Designing a minibinder against egg lysin

The target is a bacterial protein annotated as egg lysin (sperm-lysin).

Target sequence: MKITWAITSTLSLLLLTGCSIKQEIKPVGMLESKEVCIIQNPAVLNNFLPVYQQALIEKGYKPILKQSPDNVNVCPITSTYTANWRWDMALYMAYANIKVYKNGVLSGEATYDSLSGSANMGKFINGEVKIKELVGQLYP

Starting binder sequence: LYYIIKEIIEIQKEKAKKHYRKMLKYAKKNNGDYENSKAAKKYGRKYYKTVDIVNELMDILQEYILKGDERRAIRRVIRALQ

A model of the two together, with the target as the first chain:
Amino acid sequence: MKITWAITSTLSLLLLTGCSIKQEIKPVGMLESKEVCIIQNPAVLNNFLPVYQQALIEKGYKPILKQSPDNVNVCPITSTYTANWRWDMALYMAYANIKVYKNGVLSGEATYDSLSGSANMGKFINGEVKIKELVGQLYP
Amino acid sequence: LYYIIKEIIEIQKEKAKKHYRKMLKYAKKNNGDYENSKAAKKYGRKYYKTVDIVNELMDILQEYILKGDERRAIRRVIRALQ
């Protein structure tokens, strides 16, 4: 290869197929209620919020939407989110972050980040599938 | 301003698609050999330059929605299109 220089940088790193995609999950732990208030983020375009709501419903939670901006103390269990899409002939979710607060205290967080891995062809993963995966790992 | 920036994004996406189609055309003329076609490589560079503009405009739109700073958003759009 040119593979050879890419291998040398990726052998410590991964082939260029490359793996700068990062995912970090801090599960929220036990929740005392099924109601999860989500503070809407109008800057997050595309269908993130409907997919997030659906993923919560499938896990047996009841998402309740709150207007933005709002306080993370608005409900006993409150969640915020942000996400960023990139375009390279098609849109793909390049970043996502979901935070869960219990009584205003950050108690869980999920992060997906492919922004630094722009050459990684895995960046075109289905955003809906990824959102559901993050919710599945974040919520009990 | 929101809708104006969105329309500019769509215009830039179409521009990128045109560059991409030209890149493919010239690669095909060279029997699929992109690497040895100067024209294909030229339009490939134009494609990614325009992709960078699209993504910068998407970032500008997100910042504008969050902060509402119209003057900053306009200035950033102008700079991105230079």

All structures and binding outcomes here are computed predictions, and none has been measured in an experiment.

Problem: The starting binder is the first incumbent. How does it respond to A16R/N55D/L66Y, spread over helices 1 and 2?

Solution: The variant ranks far lower. Originally, A16 packs against the target's W87, N55 touches the target's R86 and hydrogen-bonds to the W87 backbone, and L66 grazes the target's A43. The variant cannot be placed reliably. Arginine may crowd the tryptophan, but no single mutation can be blamed.

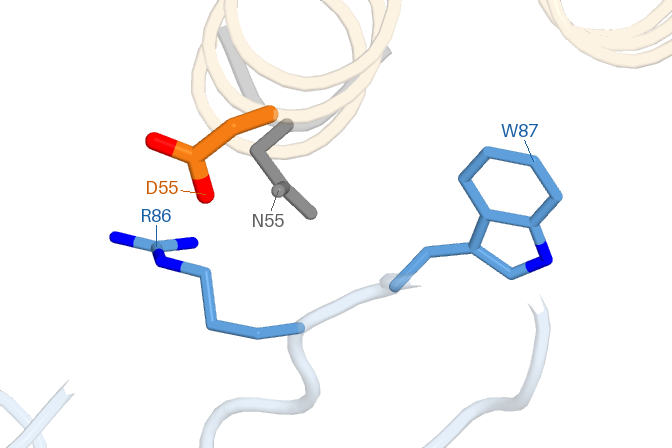
N55D beside target R86 and W87, with the variant overlaid on the earlier pose, the old side chain gray, the new orange and target residues blue. Throughout, dashed lines are the polar contacts of just the one model drawn; only those that persist from model to model count as bonds in the text.

Problem: What does Y20R/Y48R/L66A do to the starting binder?

Solution: It is predicted to improve binding and becomes the incumbent. R20 rests against the target's M89, as tyrosine did. R48 gives up a faint touch on the target's D88, while A66 still grazes its A43. Binder V51 gains contact with D88, and binder Y47 loses a hydrogen bond to the M89 backbone. Added positive charge near the aspartate may help, though the mutations share the credit.

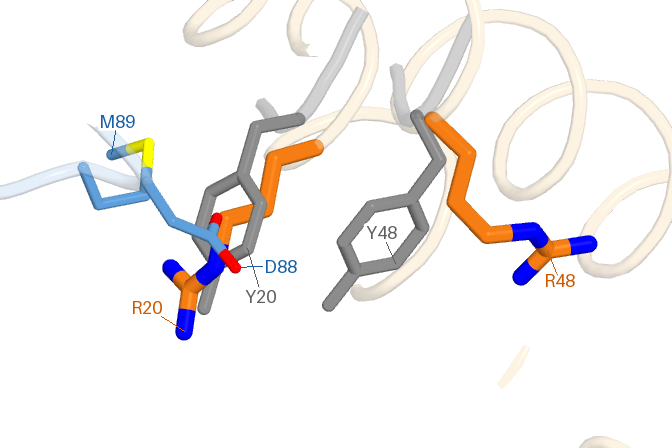
Y20R and Y48R with target D88 and M89.

Problem: How does Y47T/V51L/A66T, all in helix 2, compare with the incumbent?

Solution: It is inferior by the score and is dropped. Y47 hydrogen-bonds to the target's D88 and packs on its M89, whereas the short threonine only brushes M89. L51 keeps target W87 but trades D88 for M89, which binder K17 no longer touches. T66 still grazes target A43. Lost reach at position 47 is one plausible cause.

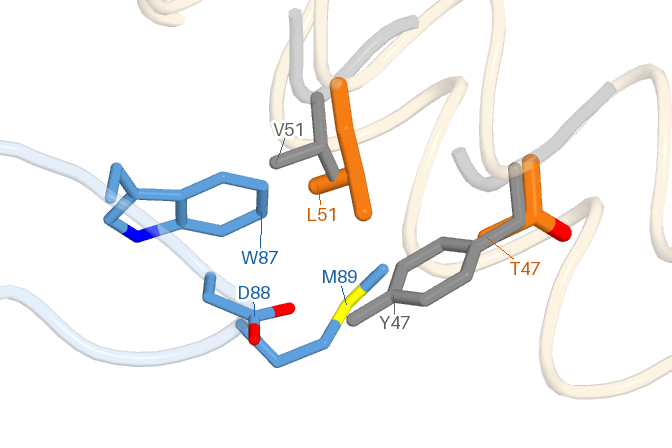
V51L and Y47T with target W87, D88 and M89.

Problem: What follows from A16L alone, in helix 1?

Solution: Computed binding goes down sharply, so alanine stays. A16 lies against the target's W87, and with leucine no dependable pose emerges. The likely reading is that a methyl group fits beside the indole ring and a larger side chain does not.

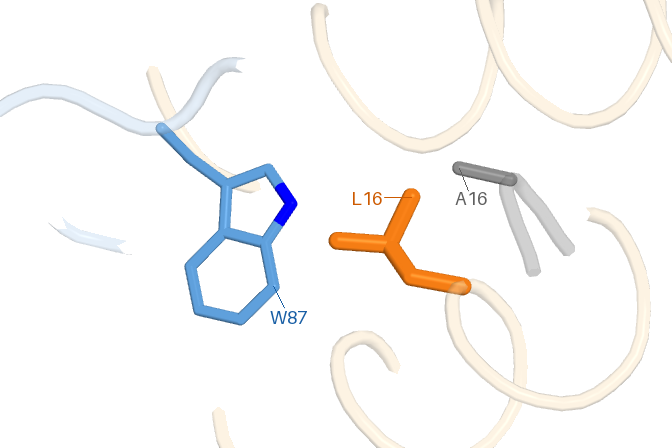
A16L with target W87.

Problem: How does Q62H, late in helix 2, fare?

Solution: It ranks higher and is carried forward. Glutamine hydrogen-bonds to the target's N84 and to the backbone of its A43 and A83. Histidine retains only the packing on A43, while binder I65 gains contact with target L45. The ring may seat this end of the helix better, but the contacts do not fully explain the gain.

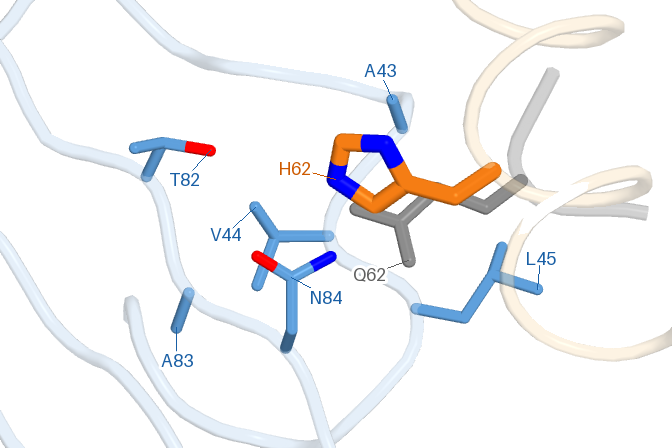
Q62H with target A43, L45, A83 and N84.

Problem: Where does Y47L/L61V/A66V, in helix 2, place against the incumbent?

Solution: It places far lower and is discarded. L47 keeps the target's M89 but cannot hydrogen-bond to its D88. V61 scarcely reaches target L45, where leucine packed, although V66 now packs on target A43. The binder shifts, and its K17, V51 and M58 lose target M89, D88 and L91 respectively. Reshaping both ends of the interface may unseat the helix.

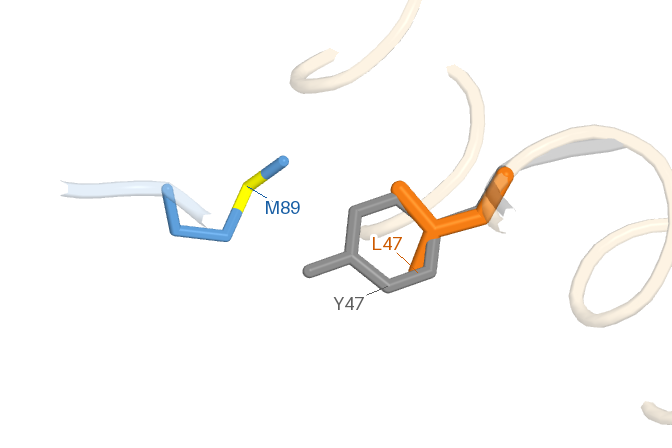
Y47L with target M89, the old binder overlaid on the new pose.

Problem: The incumbent now carries H62. What does A16L do in this setting?

Solution: It is again predicted to impair binding severely and is rejected. Alanine's fit against the target's W87 gives way to an uncertain pose, reinforcing the inference that space here is tight.

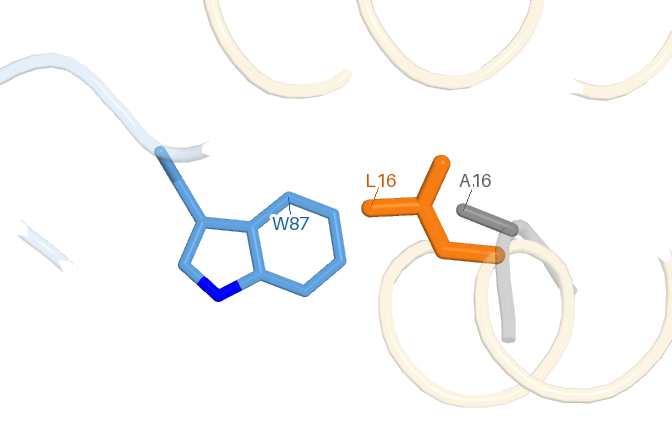
A16L with target W87, the variant overlaid on the earlier pose.

Problem: What is the effect of R48E, a charge reversal in helix 2?

Solution: The variant is far inferior by the score, and arginine remains. Neither side chain holds a steady target contact. Farther along, binder M58 loses target R86, binder I65 loses target P42, and binder H62 moves from target A43 to L45. Repulsion from the target's nearby D88 could be responsible, since charges act without touching.

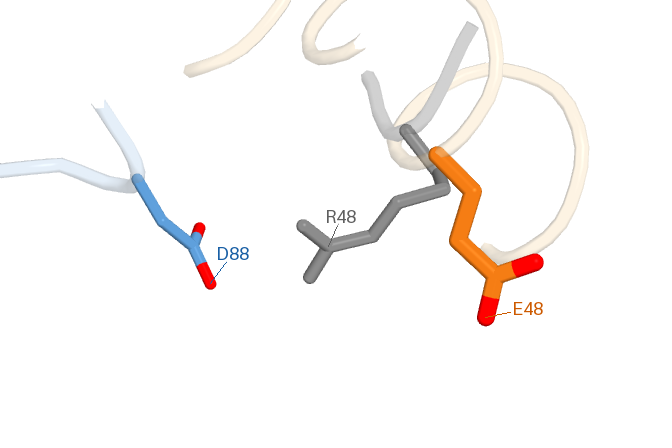
R48E with target D88.

Problem: What happens when Y47F removes a hydroxyl group from helix 2?

Solution: Computed binding is about unchanged, and the incumbent stays. Phenylalanine preserves the packing on the target's M89 but loses the hydrogen bond to its D88, which binder V51 also stops touching. In this design, the ring alone seems sufficient.

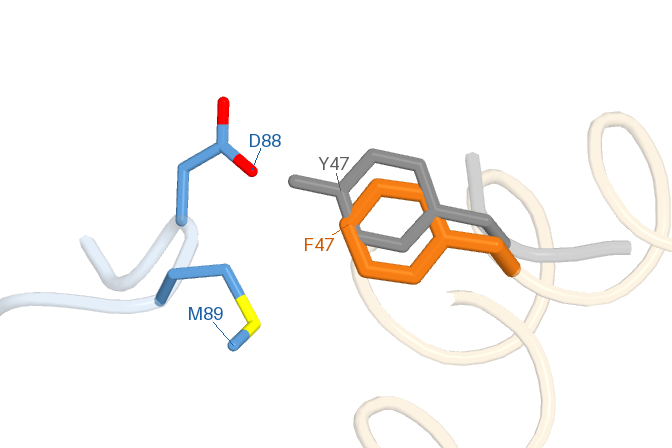
Y47F with target D88 and M89.

Problem: How does N55H, midway along helix 2, rank?

Solution: It ranks higher and becomes the incumbent. Like asparagine, histidine touches the target's R86 and hydrogen-bonds to its W87 backbone, but it also packs against W87. Binder H62 gains a hydrogen bond to the target's A43 backbone, while binder V51 and M58 lose target D88 and L91 respectively. The imidazole probably helps by adding a flat packing surface while remaining polar.

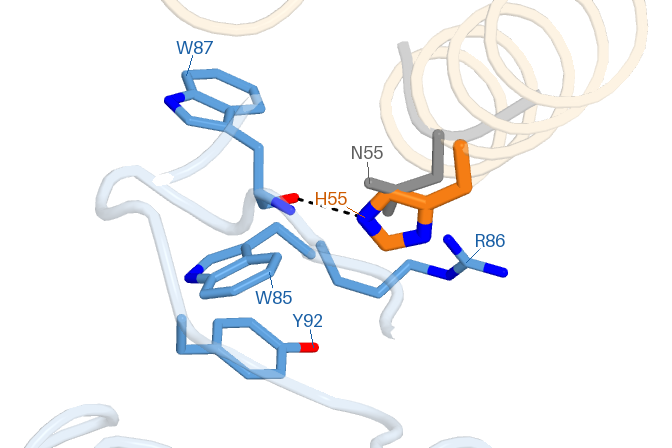
N55H with target W85, R86, W87 and Y92.

Problem: I8L/R48Y/H55N changes helix 1 and restores two starting residues in helix 2. What results?

Solution: Computed binding goes down steeply, and the variant is set aside. Position 8 has no lasting target contact either way. In the incumbent, R48 now forms a salt bridge with the target's D88, which tyrosine merely grazes. N55 keeps its backbone hydrogen bond but stops packing on target W87. Binder Y2 and K17 lose target L45 and W87 respectively, and binder H62 loses its bond to target A43. Both reversions plausibly contribute.

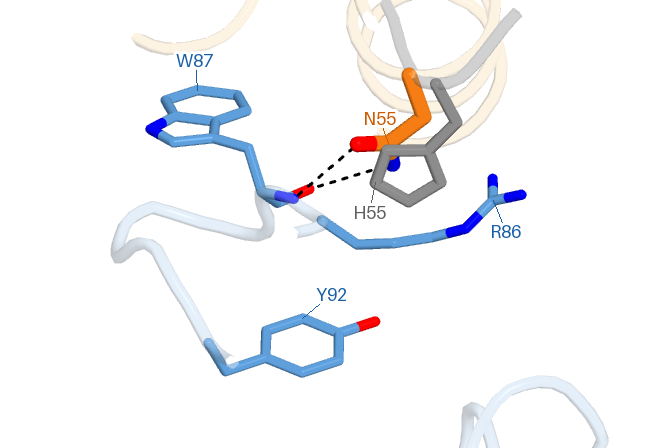
H55N with target R86, W87 and Y92.

Problem: What does Y2E/R48S/D59M, across helices 1 and 2, do to the incumbent?

Solution: It is predicted to impair binding greatly and is not kept. Y2 packs on the target's L45, while R48 and D59 form salt bridges with its D88 and R86 respectively. The variant has no trustworthy pose. Removing both charge pairs and putting an acid beside leucine could each hurt, but this round cannot separate them.

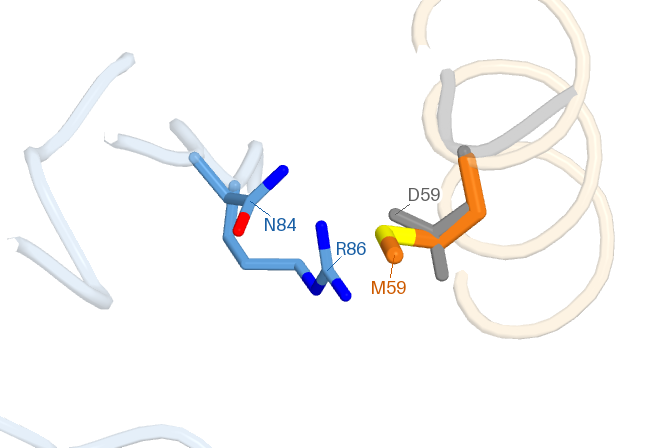
D59M with target N84 and R86, the variant overlaid on the earlier pose.

Problem: How does H62V compare with the incumbent?

Solution: It ranks much lower, so histidine stays. H62 packs on the target's A43 and now hydrogen-bonds to both that residue's backbone and target N84. Valine only skims target A43 and L45. Binder Y2 loses L45, though binder Y47 regains its bond to the target's M89 backbone. This site seems to need the reach and polarity that glutamine and histidine share.

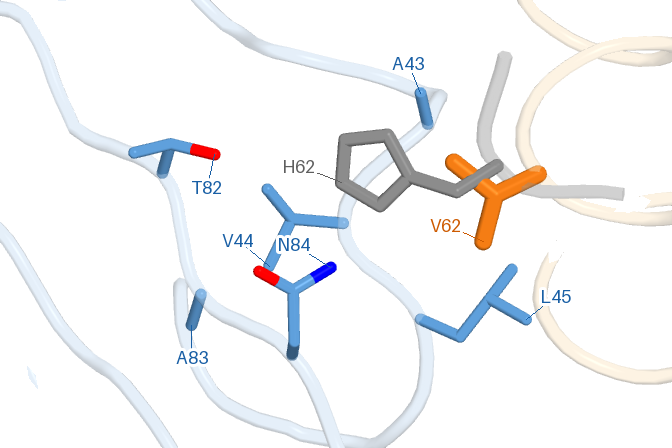
H62V with target A43, L45, A83 and N84.

Problem: What is the outcome of Y47H/D59N/A66I, all in helix 2?

Solution: The variant is markedly inferior by the score and is dropped. It alters Y47, which contacts the target's D88 and M89, removes the charge pairing D59 with target R86, and adds bulk near target A43. No reliable pose results. The lost salt bridge is a suspect, but it is not tested alone.

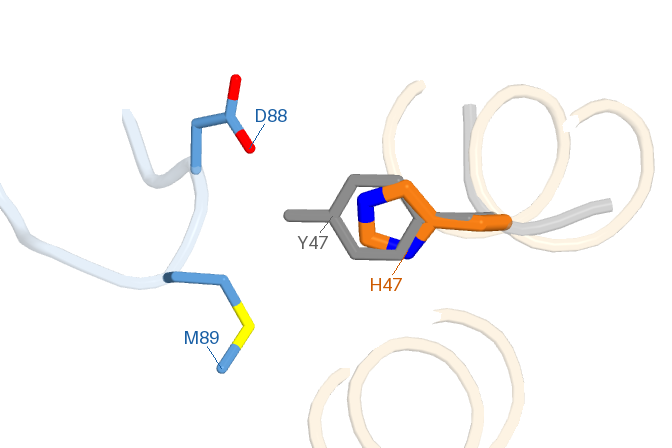
Y47H with target D88 and M89, the variant overlaid on the earlier pose.

Problem: How does the design respond to V54R, in the middle of helix 2?

Solution: Computed binding goes down drastically, and valine is retained. V54 packs on the target's W87, whereas the arginine variant finds no convincing placement. A long, charged side chain probably cannot fit the nonpolar space around the tryptophan.

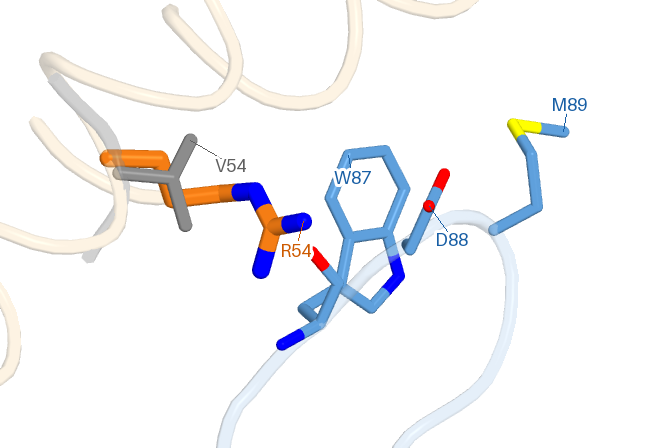
V54R with target W87, D88 and M89, the variant overlaid on the earlier pose.

Problem: What does the charge reversal K17E do in helix 1?

Solution: It ranks about level with the incumbent, which stays. Glutamate packs on the target's W87 and M89, just as lysine does. The contact probably depends on the side chain's carbon stem more than on its charge.

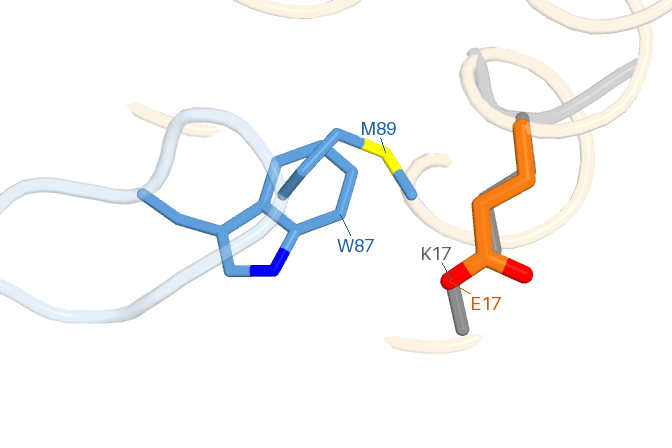
K17E with target W87 and M89.

Problem: What does A66T do by itself, late in helix 2?

Solution: Predicted binding hardly moves, and alanine is kept. Both residues only graze the target's A43, so there seems little to gain or lose. This suggests that the drop with Y47T/V51L/A66T came mainly from the other mutations.

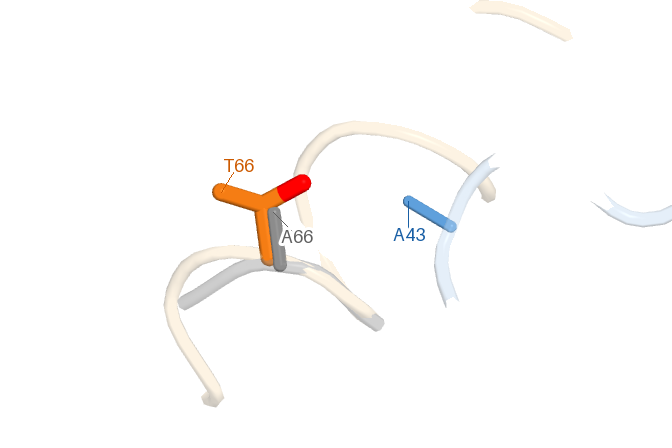
A66T with target A43.

Problem: The incumbent now carries H55. How does Y47F fare here?

Solution: It is predicted to impair binding, so tyrosine stays. As before, phenylalanine packs on the target's M89 and forfeits the hydrogen bond to its D88. The hydroxyl's value apparently depends on the surrounding design, though the contacts do not show why.

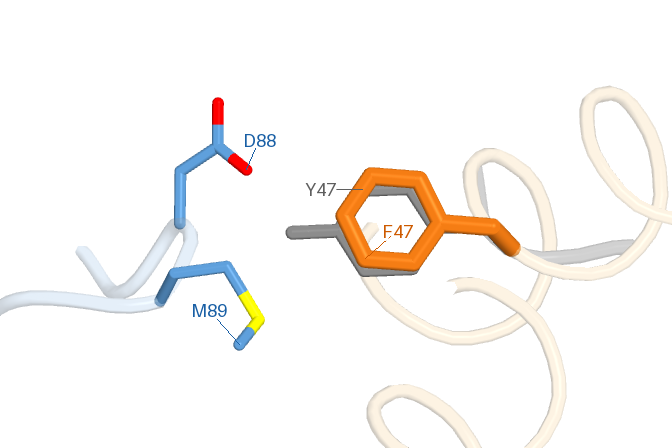
Y47F with target D88 and M89.

The best design overall carries Y20R/Y48R/N55H/Q62H/L66A. It ranks far higher than the starting binder, and its interface is predicted with confidence.

Final binder sequence: LYYIIKEIIEIQKEKAKKHRRKMLKYAKKNNGDYENSKAAKKYGRKYRKTVDIVHELMDILHEYIAKGDERRAIRRVIRALQ

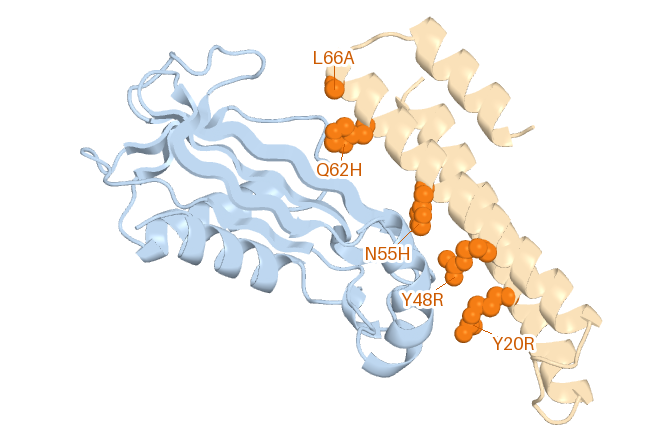
The whole final complex, with the target pale blue, the binder pale orange and side chains that differ from the start as orange spheres.

The predictions favor a close fit around the target's W87, formed by binder K13, A16, K17, V51, V54 and H55. Position 16 does best small and position 54 compact and nonpolar, while position 17 accepts either charge. At 55, histidine combines ring packing with a backbone hydrogen bond.

Around that center, the predictions favor complementary charges, with binder R48 facing target D88 and binder D59 facing target R86, although D59 is never varied alone. Binder Y47 suits the site by bonding to D88 while joining R20 against target M89. Binder M58 covers target W85 and R86.

At the other end, histidine is favored at binder position 62, reaching target A43 and N84. Binder I65 supplies nonpolar packing on target P42, A43 and L45, aided by Y2 at L45, and position 66 tolerates alanine or threonine. The predictions argue against bulk at 16, arginine at 54, negative charge at 48, a short nonpolar residue at 62, and giving up the tyrosine at 47.